Nanobody design against a Streptomyces phosphopantetheine binding protein

The starting design is a nanobody that rests all three CDR loops on a largely helical face of its target, a phosphopantetheine binding protein from Streptomyces sp. BK022. All structures and binding changes here are computational predictions, not experimental observations.

Target: MPSSPLNFYGMYPIMEKILTGDLAARKSLDVVLAAAHEAFGFPVTADDNFFDLDGDSLQAVDFAVQVEEILGKEIDLAMLFDAENFGEFADFIDGADRPVAES

Starting nanobody: QVKLEESGGGSVQAGGSLRLSCAASGHNFRIYESGWFRQVPGKEREGVARIATRSGRTWYADSVRDRFTISQDNAKNTVYLQMNSLKLEDTAIYYCTLIVSPPGVRWSAYRVWGQGTQVTVSS

Structure prediction before any mutation:
Amino acid sequence: MPSSPLNFYGMYPIMEKILTGDLAARKSLDVVLAAAHEAFGFPVTADDNFFDLDGDSLQAVDFAVQVEEILGKEIDLAMLFDAENFGEFADFIDGADRPVAES
Amino acid sequence: QVKLEESGGGSVQAGGSLRLSCAASGHNFRIYESGWFRQVPGKEREGVARIATRSGRTWYADSVRDRFTISQDNAKNTVYLQMNSLKLEDTAIYYCTLIVSPPGVRWSAYRVWGQGTQVTVSS
Repeated sequence: MPSSPLNFYGMYPIMEKILTGDLAARKSLDVVLAAAHEAFGFPVTADDNFFDLDGDSLQAVDFAVQVEEILGKEIDLAMLFDAENFGEFADFIDGADRPVAES
Repeated sequence: QVKLEESGGGSVQAGGSLRLSCAASGHNFRIYESGWFRQVPGKEREGVARIATRSGRTWYADSVRDRFTISQDNAKNTVYLQMNSLKLEDTAIYYCTLIVSPPGVRWSAYRVWGQGTQVTVSS
């Protein structure tokens, strides 16, 4: 766990707000950024690209599982690999059309 | 059990072109991403190009942008790296890499590496 102060649930303050419903109407982005912080051990922004993080497949899986559990929305790992950055990943989770290769 | 077969490496004069190929084989796997990394002996390995298999989106290192093109043939599970306008600094061992999983196993993705192929650019 990071050395940063943790809230009642043993997590960063933004995660507490998400879990308590303060951010229930907020975009999935806040959840994605908080989960990425926990998974990678450093804070990220919406403009950060997954490929720029020296993460492996286990980090990607741990991250995606946490996001799915918090949001209650089904996540395909391909959403993460299709996304330009964390912002777009959150958009895909919210139902934005994903790009596909033309046949 | 996914195996990668790389080809297309070799020697070429500066300004020349090469095309690397990487064919993936195995039973019942899904590819999420294909890519190429390169390594000069004594230096850290660096990413060169990546392609998201479903979307076809691509990403390139700044040093190769506009000179290299990654592409894929999903029917053949093959990824390509077209390298144009080659420079002396492009000399390296090039590694194909894929991120794969067994189909139907949502949380079992892993990375596979090729054995590497030498690209040598001479003046």

Numbering runs sequentially along each chain. The binder's Trp107 lies against the target's Val61, Ala64, Val65 and Leu77, while binder Tyr32, Glu33, Arg50, Trp59 and Ile99 cover target Phe51 and Phe81 between them. Binder Arg30, Arg54, Arg57 and Arg106 pair with target Asp76, Asp82, Glu88 and Glu68, respectively.

1. Changing tryptophan 107 to aspartate and alanine 109 to glycine, both in CDR3, is predicted to weaken binding. No reliable pose emerges. Both original residues face the target's Val61 and Leu77, a nonpolar surface that probably suits neither a carboxylate nor a missing side chain.

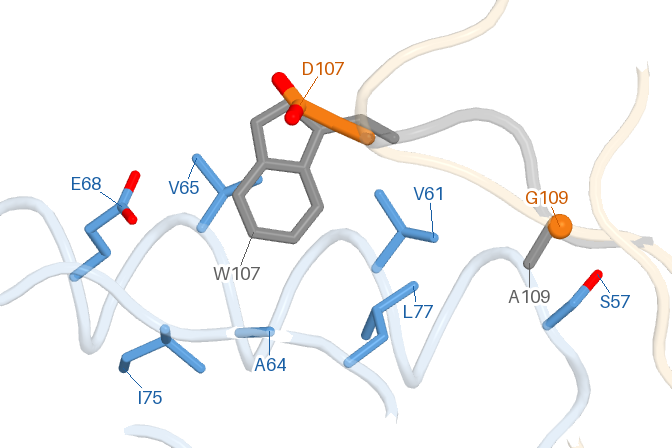
Asp107 and Gly109 on the earlier pose near target Val61 and Leu77, with old side chains gray, new ones orange and target residues blue. The close-ups each come from a single predicted structure, whose polar contacts are dashed; the text counts only contacts that most of the models share.

2. Tyrosine 110 to histidine with arginine 111 to phenylalanine, in CDR3, is expected to reduce affinity. The original residues only graze the target's Ser57, so their contacts do not explain why this mutant's placement becomes uncertain.

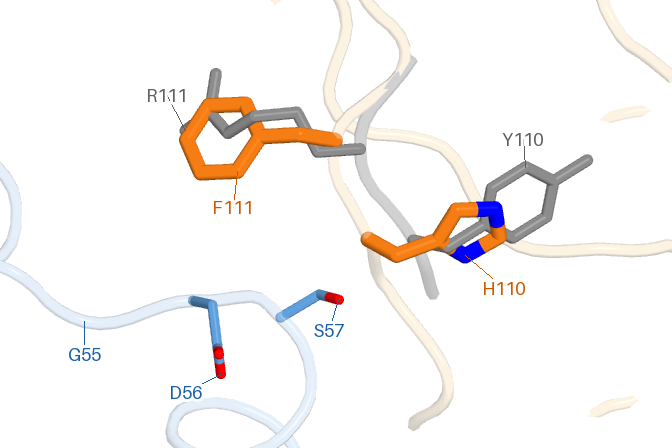
His110 and Phe111 overlaid on the earlier pose near target Asp56 and Ser57.

3. Together, glutamate 33 to isoleucine (CDR1), serine 55 to aspartate (CDR2) and tyrosine 110 to leucine (CDR3) are predicted to be severely damaging. The model finds no dependable arrangement. Ser55 adjoins the target's Asp82, which could repel another aspartate, though the changes at target Phe51 and Phe81 (position 33) or Ser57 (position 110) may also matter.

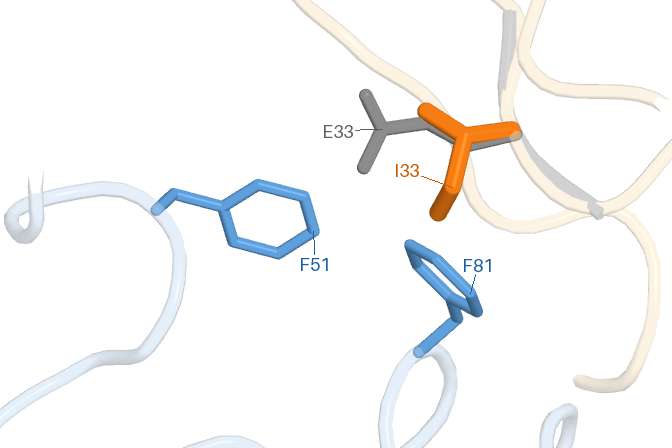
Ile33 overlaid on the earlier pose beside target Phe51 and Phe81.

4. Arginine 30 to isoleucine (CDR1), arginine 54 to histidine (CDR2) and arginine 111 to aspartate (CDR3) are jointly predicted to strengthen binding. The salt bridges to target Asp76 and Asp82 disappear, and Ile30 has no steady partner. However, His54 hydrogen-bonds to Asp82 and the target backbone at Pro99 and Ala101, and touches Val100. Asp111 hydrogen-bonds to target Ser57 despite the like charge of nearby Asp56. These bonds plausibly outweigh the losses, and this mutant becomes the current lead.

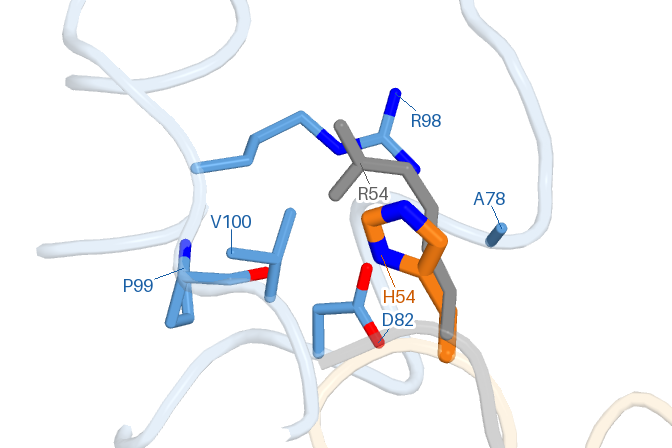
Arginine 54 to histidine, beside target Asp82, Pro99 and Val100.

5. Serine 55 to valine (CDR2), with arginine 106 to lysine and tryptophan 107 to proline (CDR3), is expected to reduce affinity sharply. The pose is unresolved. Valine lacks serine's hydroxyl for target Asp82, lysine may not bridge target Glu68 and the Ile75 backbone as arginine does, and proline offers far less nonpolar surface than tryptophan.

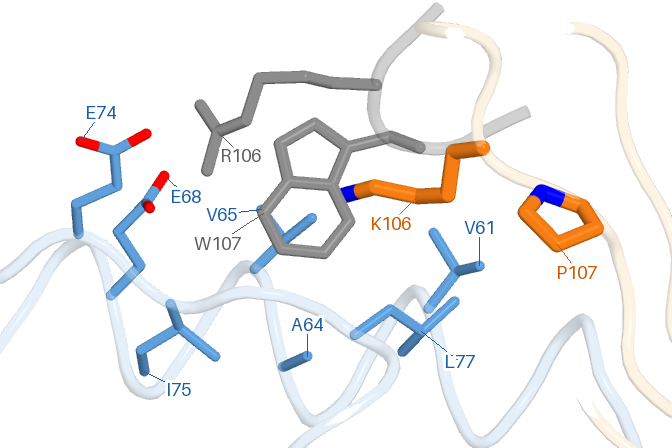
Lys106 and Pro107 overlaid on the earlier pose near target Val65, Glu68 and Ile75.

6. On its own, serine 55 to tyrosine in CDR2 is predicted to be damaging. The ring still meets target Asp82 and Pro99, but serine's hydrogen bonds to Asp82 and Ala101 vanish. Neighbouring His54 also loses its hold on target Pro99, Val100 and Ala101, suggesting that bulk disturbs this loop's fit.

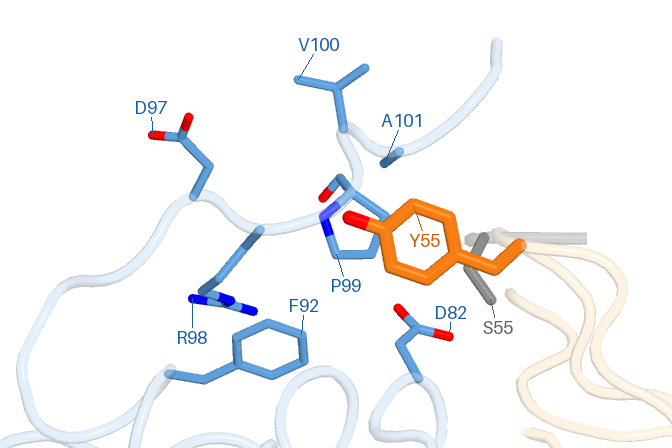
Serine 55 to tyrosine, near target Asp82, Pro99 and Ala101.

7. Combining arginine 50 to leucine (CDR2) with tyrosine 110 to arginine and aspartate 111 to serine (CDR3) is predicted to weaken binding. Leu50 still touches target Phe51 but cannot keep arginine's hydrogen bond to that backbone or its salt bridge to Asp54. Arg110 and Ser111 merely brush target Leu58. Binder Glu33 gains a bond to target Ser57, apparently too little to replace those of Asp111.

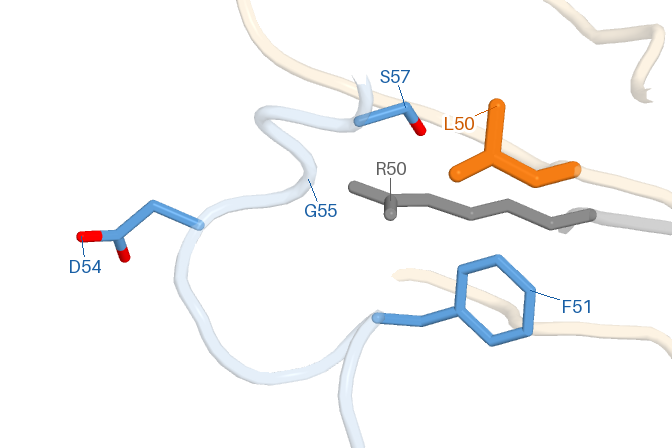
Arginine 50 to leucine, near target Phe51 and Asp54.

8. With histidine 54 to arginine (CDR2), tryptophan 107 to tyrosine and aspartate 111 to isoleucine (CDR3), affinity is expected to fall. The pose shifts. Tyr107 hydrogen-bonds to target Glu68 but leaves Val61, Ala64 and Leu77. Arg54 regains the salt bridge to target Asp82 without histidine's backbone bonds, and Ile111 exchanges the bonds to target Ser57 for contact with Leu58. Any of these losses could contribute.

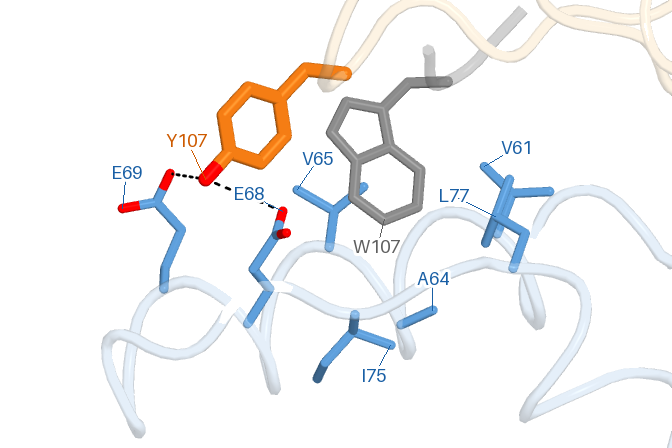
Tryptophan 107 to tyrosine, near target Val65 and Glu68.

9. Threonine 53 to serine and arginine 57 to glutamate, in CDR2, are predicted to weaken binding greatly. No convincing pose remains. Thr53 has no steady contact, whereas Arg57 engages target Glu88, Pro99 and the Asp82 backbone, so reversing its charge beside these acidic residues is the likelier cause.

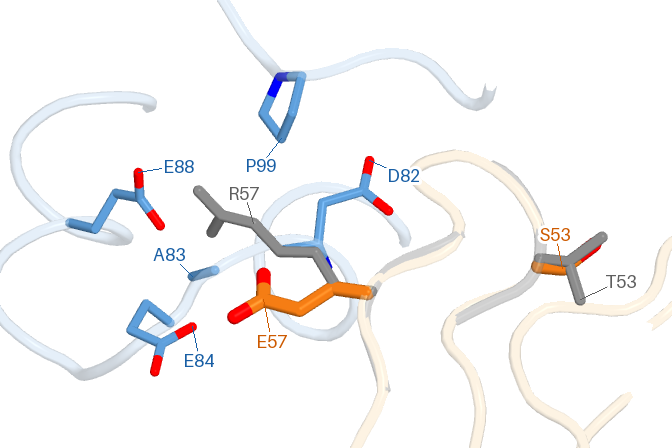
Ser53 and Glu57 overlaid on the earlier pose near target Asp82 and Glu88.

10. The CDR3 pair tryptophan 107 to tyrosine and tyrosine 110 to lysine is predicted to be damaging. Tyr107 keeps tryptophan's partners and hydrogen-bonds to target Glu68 and the Ile75 backbone, while Lys110 still skims Ser57. However, binder Arg106 loses its own bond to Ile75, and binder Trp59 leaves target Phe51. The smaller ring may cover the patch less well, although the contacts are not decisive.

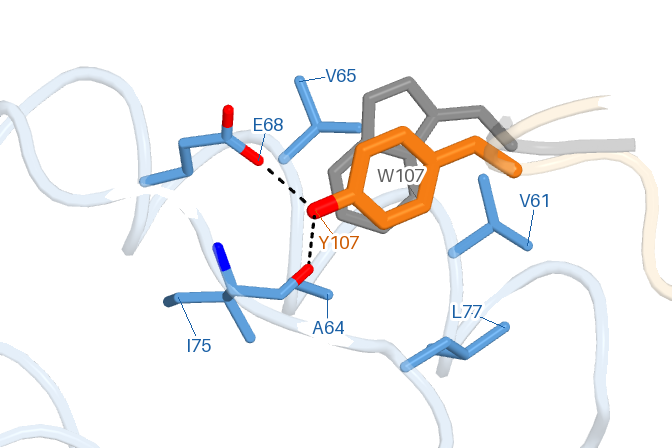
Tryptophan 107 to tyrosine, among target Val61, Glu68, Ile75 and Leu77.

11. Proline 102 to arginine in CDR3 is predicted to be tolerated, leaving binding about the same. Neither residue steadily touches the target, and binder His54 loses contact with target Pro99 and Val100 at no evident cost. The current lead stays.

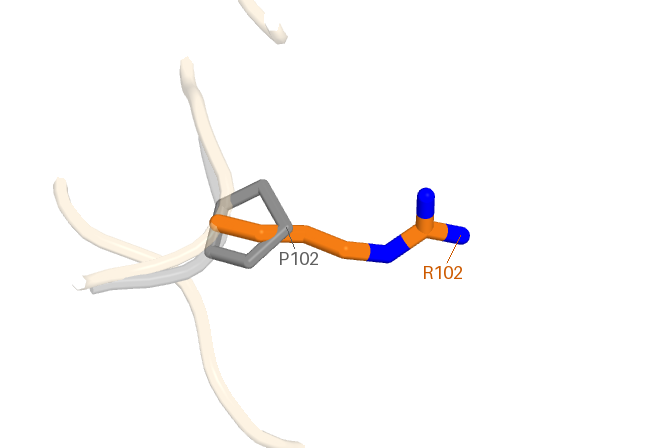
Proline 102 to arginine, with no target residue close enough to draw.

12. Glutamate 33 to glycine in CDR1 is predicted to be advantageous. Contact with target Phe51 goes, as do binder His54's contacts with target Pro99 and Val100, while binder Trp59 gains a hydrogen bond to target Asn49. Removing a carboxylate from beside an aromatic surface may spare the cost of stripping its water. This mutant is now the current lead.

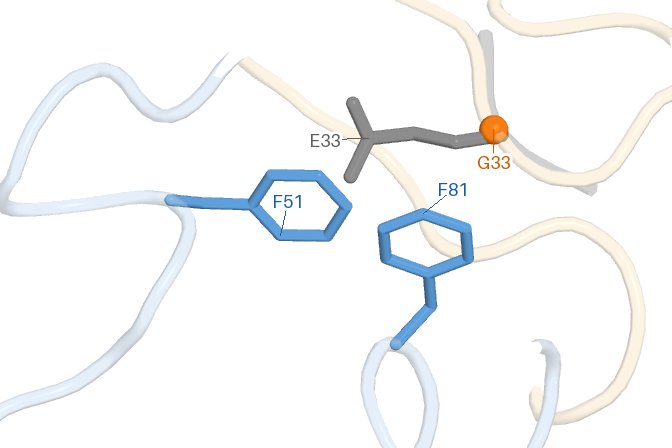
Glutamate 33 to glycine, beside target Phe51 and Phe81.

13. Tyrosine 32 to phenylalanine (CDR1), serine 55 to tyrosine (CDR2) and isoleucine 99 to leucine (CDR3) are expected to reduce affinity markedly. The binder cannot be placed reliably. Tyr55, beside target Asp82, is already unfavorable alone in mutant 6, and the two conservative changes may add to that by altering the fit around target Phe81.

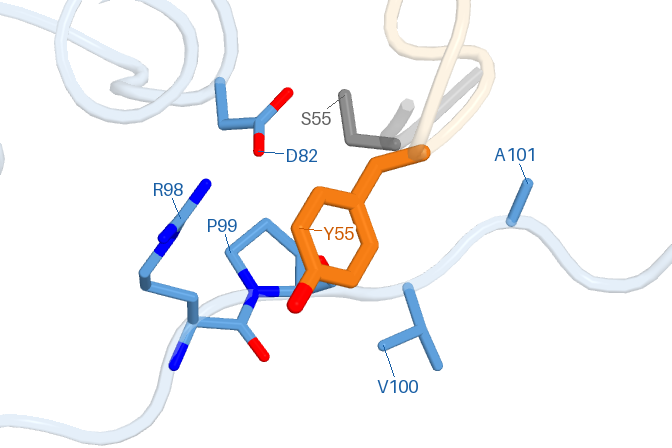
Tyr55 overlaid on the earlier pose near target Asp82 and Pro99.

14. For histidine 54 to serine (CDR2), with serine 101 to leucine and alanine 109 to proline (CDR3), the model predicts much weaker binding. The pose is uncertain. Serine may be too short to keep histidine's bond to target Asp82, and proline could distort CDR3 near target Val61 and Leu77. Ser101 has no steady contact to lose.

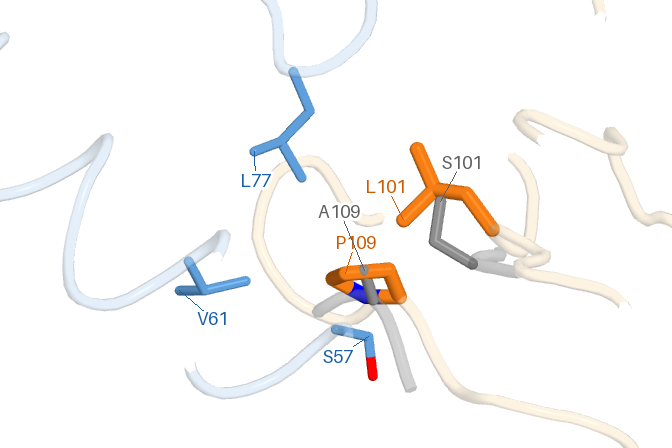
Leu101 and Pro109, with target Ser57, Val61 and Leu77.

15. Proline 102 to arginine with alanine 109 to tyrosine, in CDR3, is expected to enhance affinity. Where alanine hardly reaches the target, Tyr109 nestles against Val61, Leu77 and Phe81. Binder Ile99 gains contact with target Phe50 and binder Arg106 a salt bridge to target Glu74, though the bond to Asn49 goes. Arg102 still has no steady partner and is neutral in mutant 11, so tyrosine probably supplies the gain. Both changes enter the current lead.

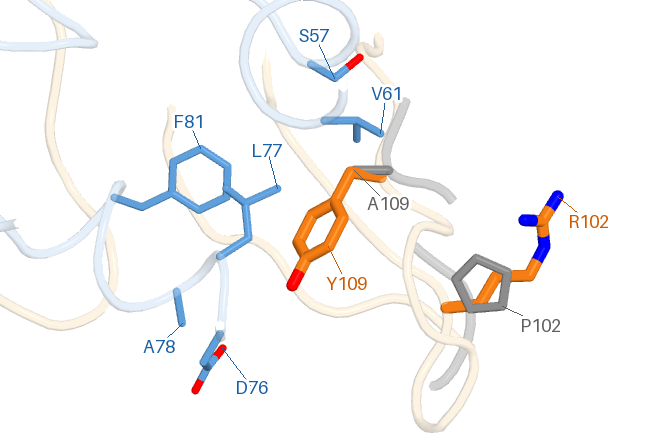
Tyr109 and Arg102, with target Val61, Leu77 and Phe81.

16. Arginine 50 to threonine (CDR2), arginine 106 to lysine and tyrosine 110 to lysine (CDR3) are predicted to be highly damaging. No trustworthy pose is found. Tyr110 only skims target Ser57, so the arginines probably matter more: Arg50 holds target Phe51 and the Gly55 backbone, and Arg106 links Glu68, Glu74 and Ile75, a spread lysine may not cover.

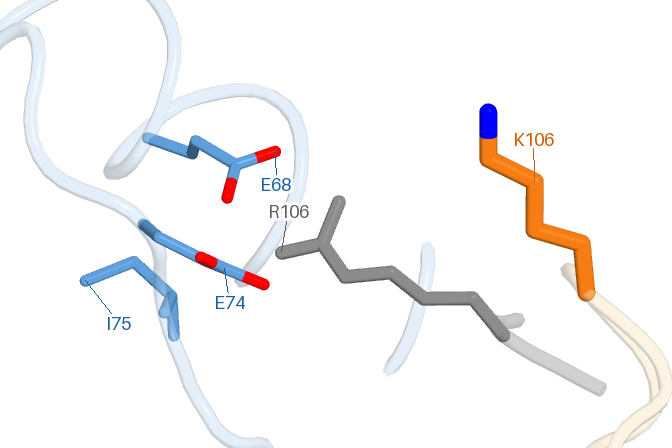
Lys106 overlaid on the earlier pose near target Glu68, Glu74 and Ile75.

The best design is mutant 15, carrying Ile30, Gly33, His54, Arg102, Tyr109 and Asp111. It is predicted to bind far more strongly than the start, with moderate confidence in its interface.

Final nanobody: QVKLEESGGGSVQAGGSLRLSCAASGHNFIIYGSGWFRQVPGKEREGVARIATHSGRTWYADSVRDRFTISQDNAKNTVYLQMNSLKLEDTAIYYCTLIVSRPGVRWSYYDVWGQGTQVTVSS

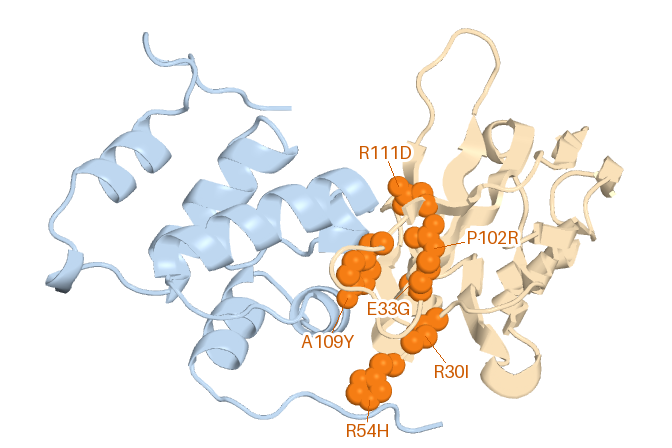
The final complex, with the target pale blue, the binder pale orange and side chains that differ from the start as orange spheres.

The predictions favor large aromatics, binder Trp107 and Tyr109, over the target's nonpolar Val61, Val65, Leu77 and Phe81, with binder Tyr32, Ile99 and Trp59 extending the cover across target Phe81, Phe50 and Phe51. At the rim they favor arginines: binder Arg57 for target Glu84 and Glu88, Arg106 for Glu68 and Glu74, and Arg50 for Phe51 and the Gly55 backbone. Binder Asp111 suits target Ser57 as a hydrogen-bond partner. His54 is carried along, although its contacts are not prominent in the final model.

They also favor glycine over glutamate at binder position 33 and serine over tyrosine at 55, preferences that each rest on a single change. Less certainly, because the evidence comes from combined changes, they argue against shrinking Trp107, placing glycine or proline at 109, or replacing the three rim arginines.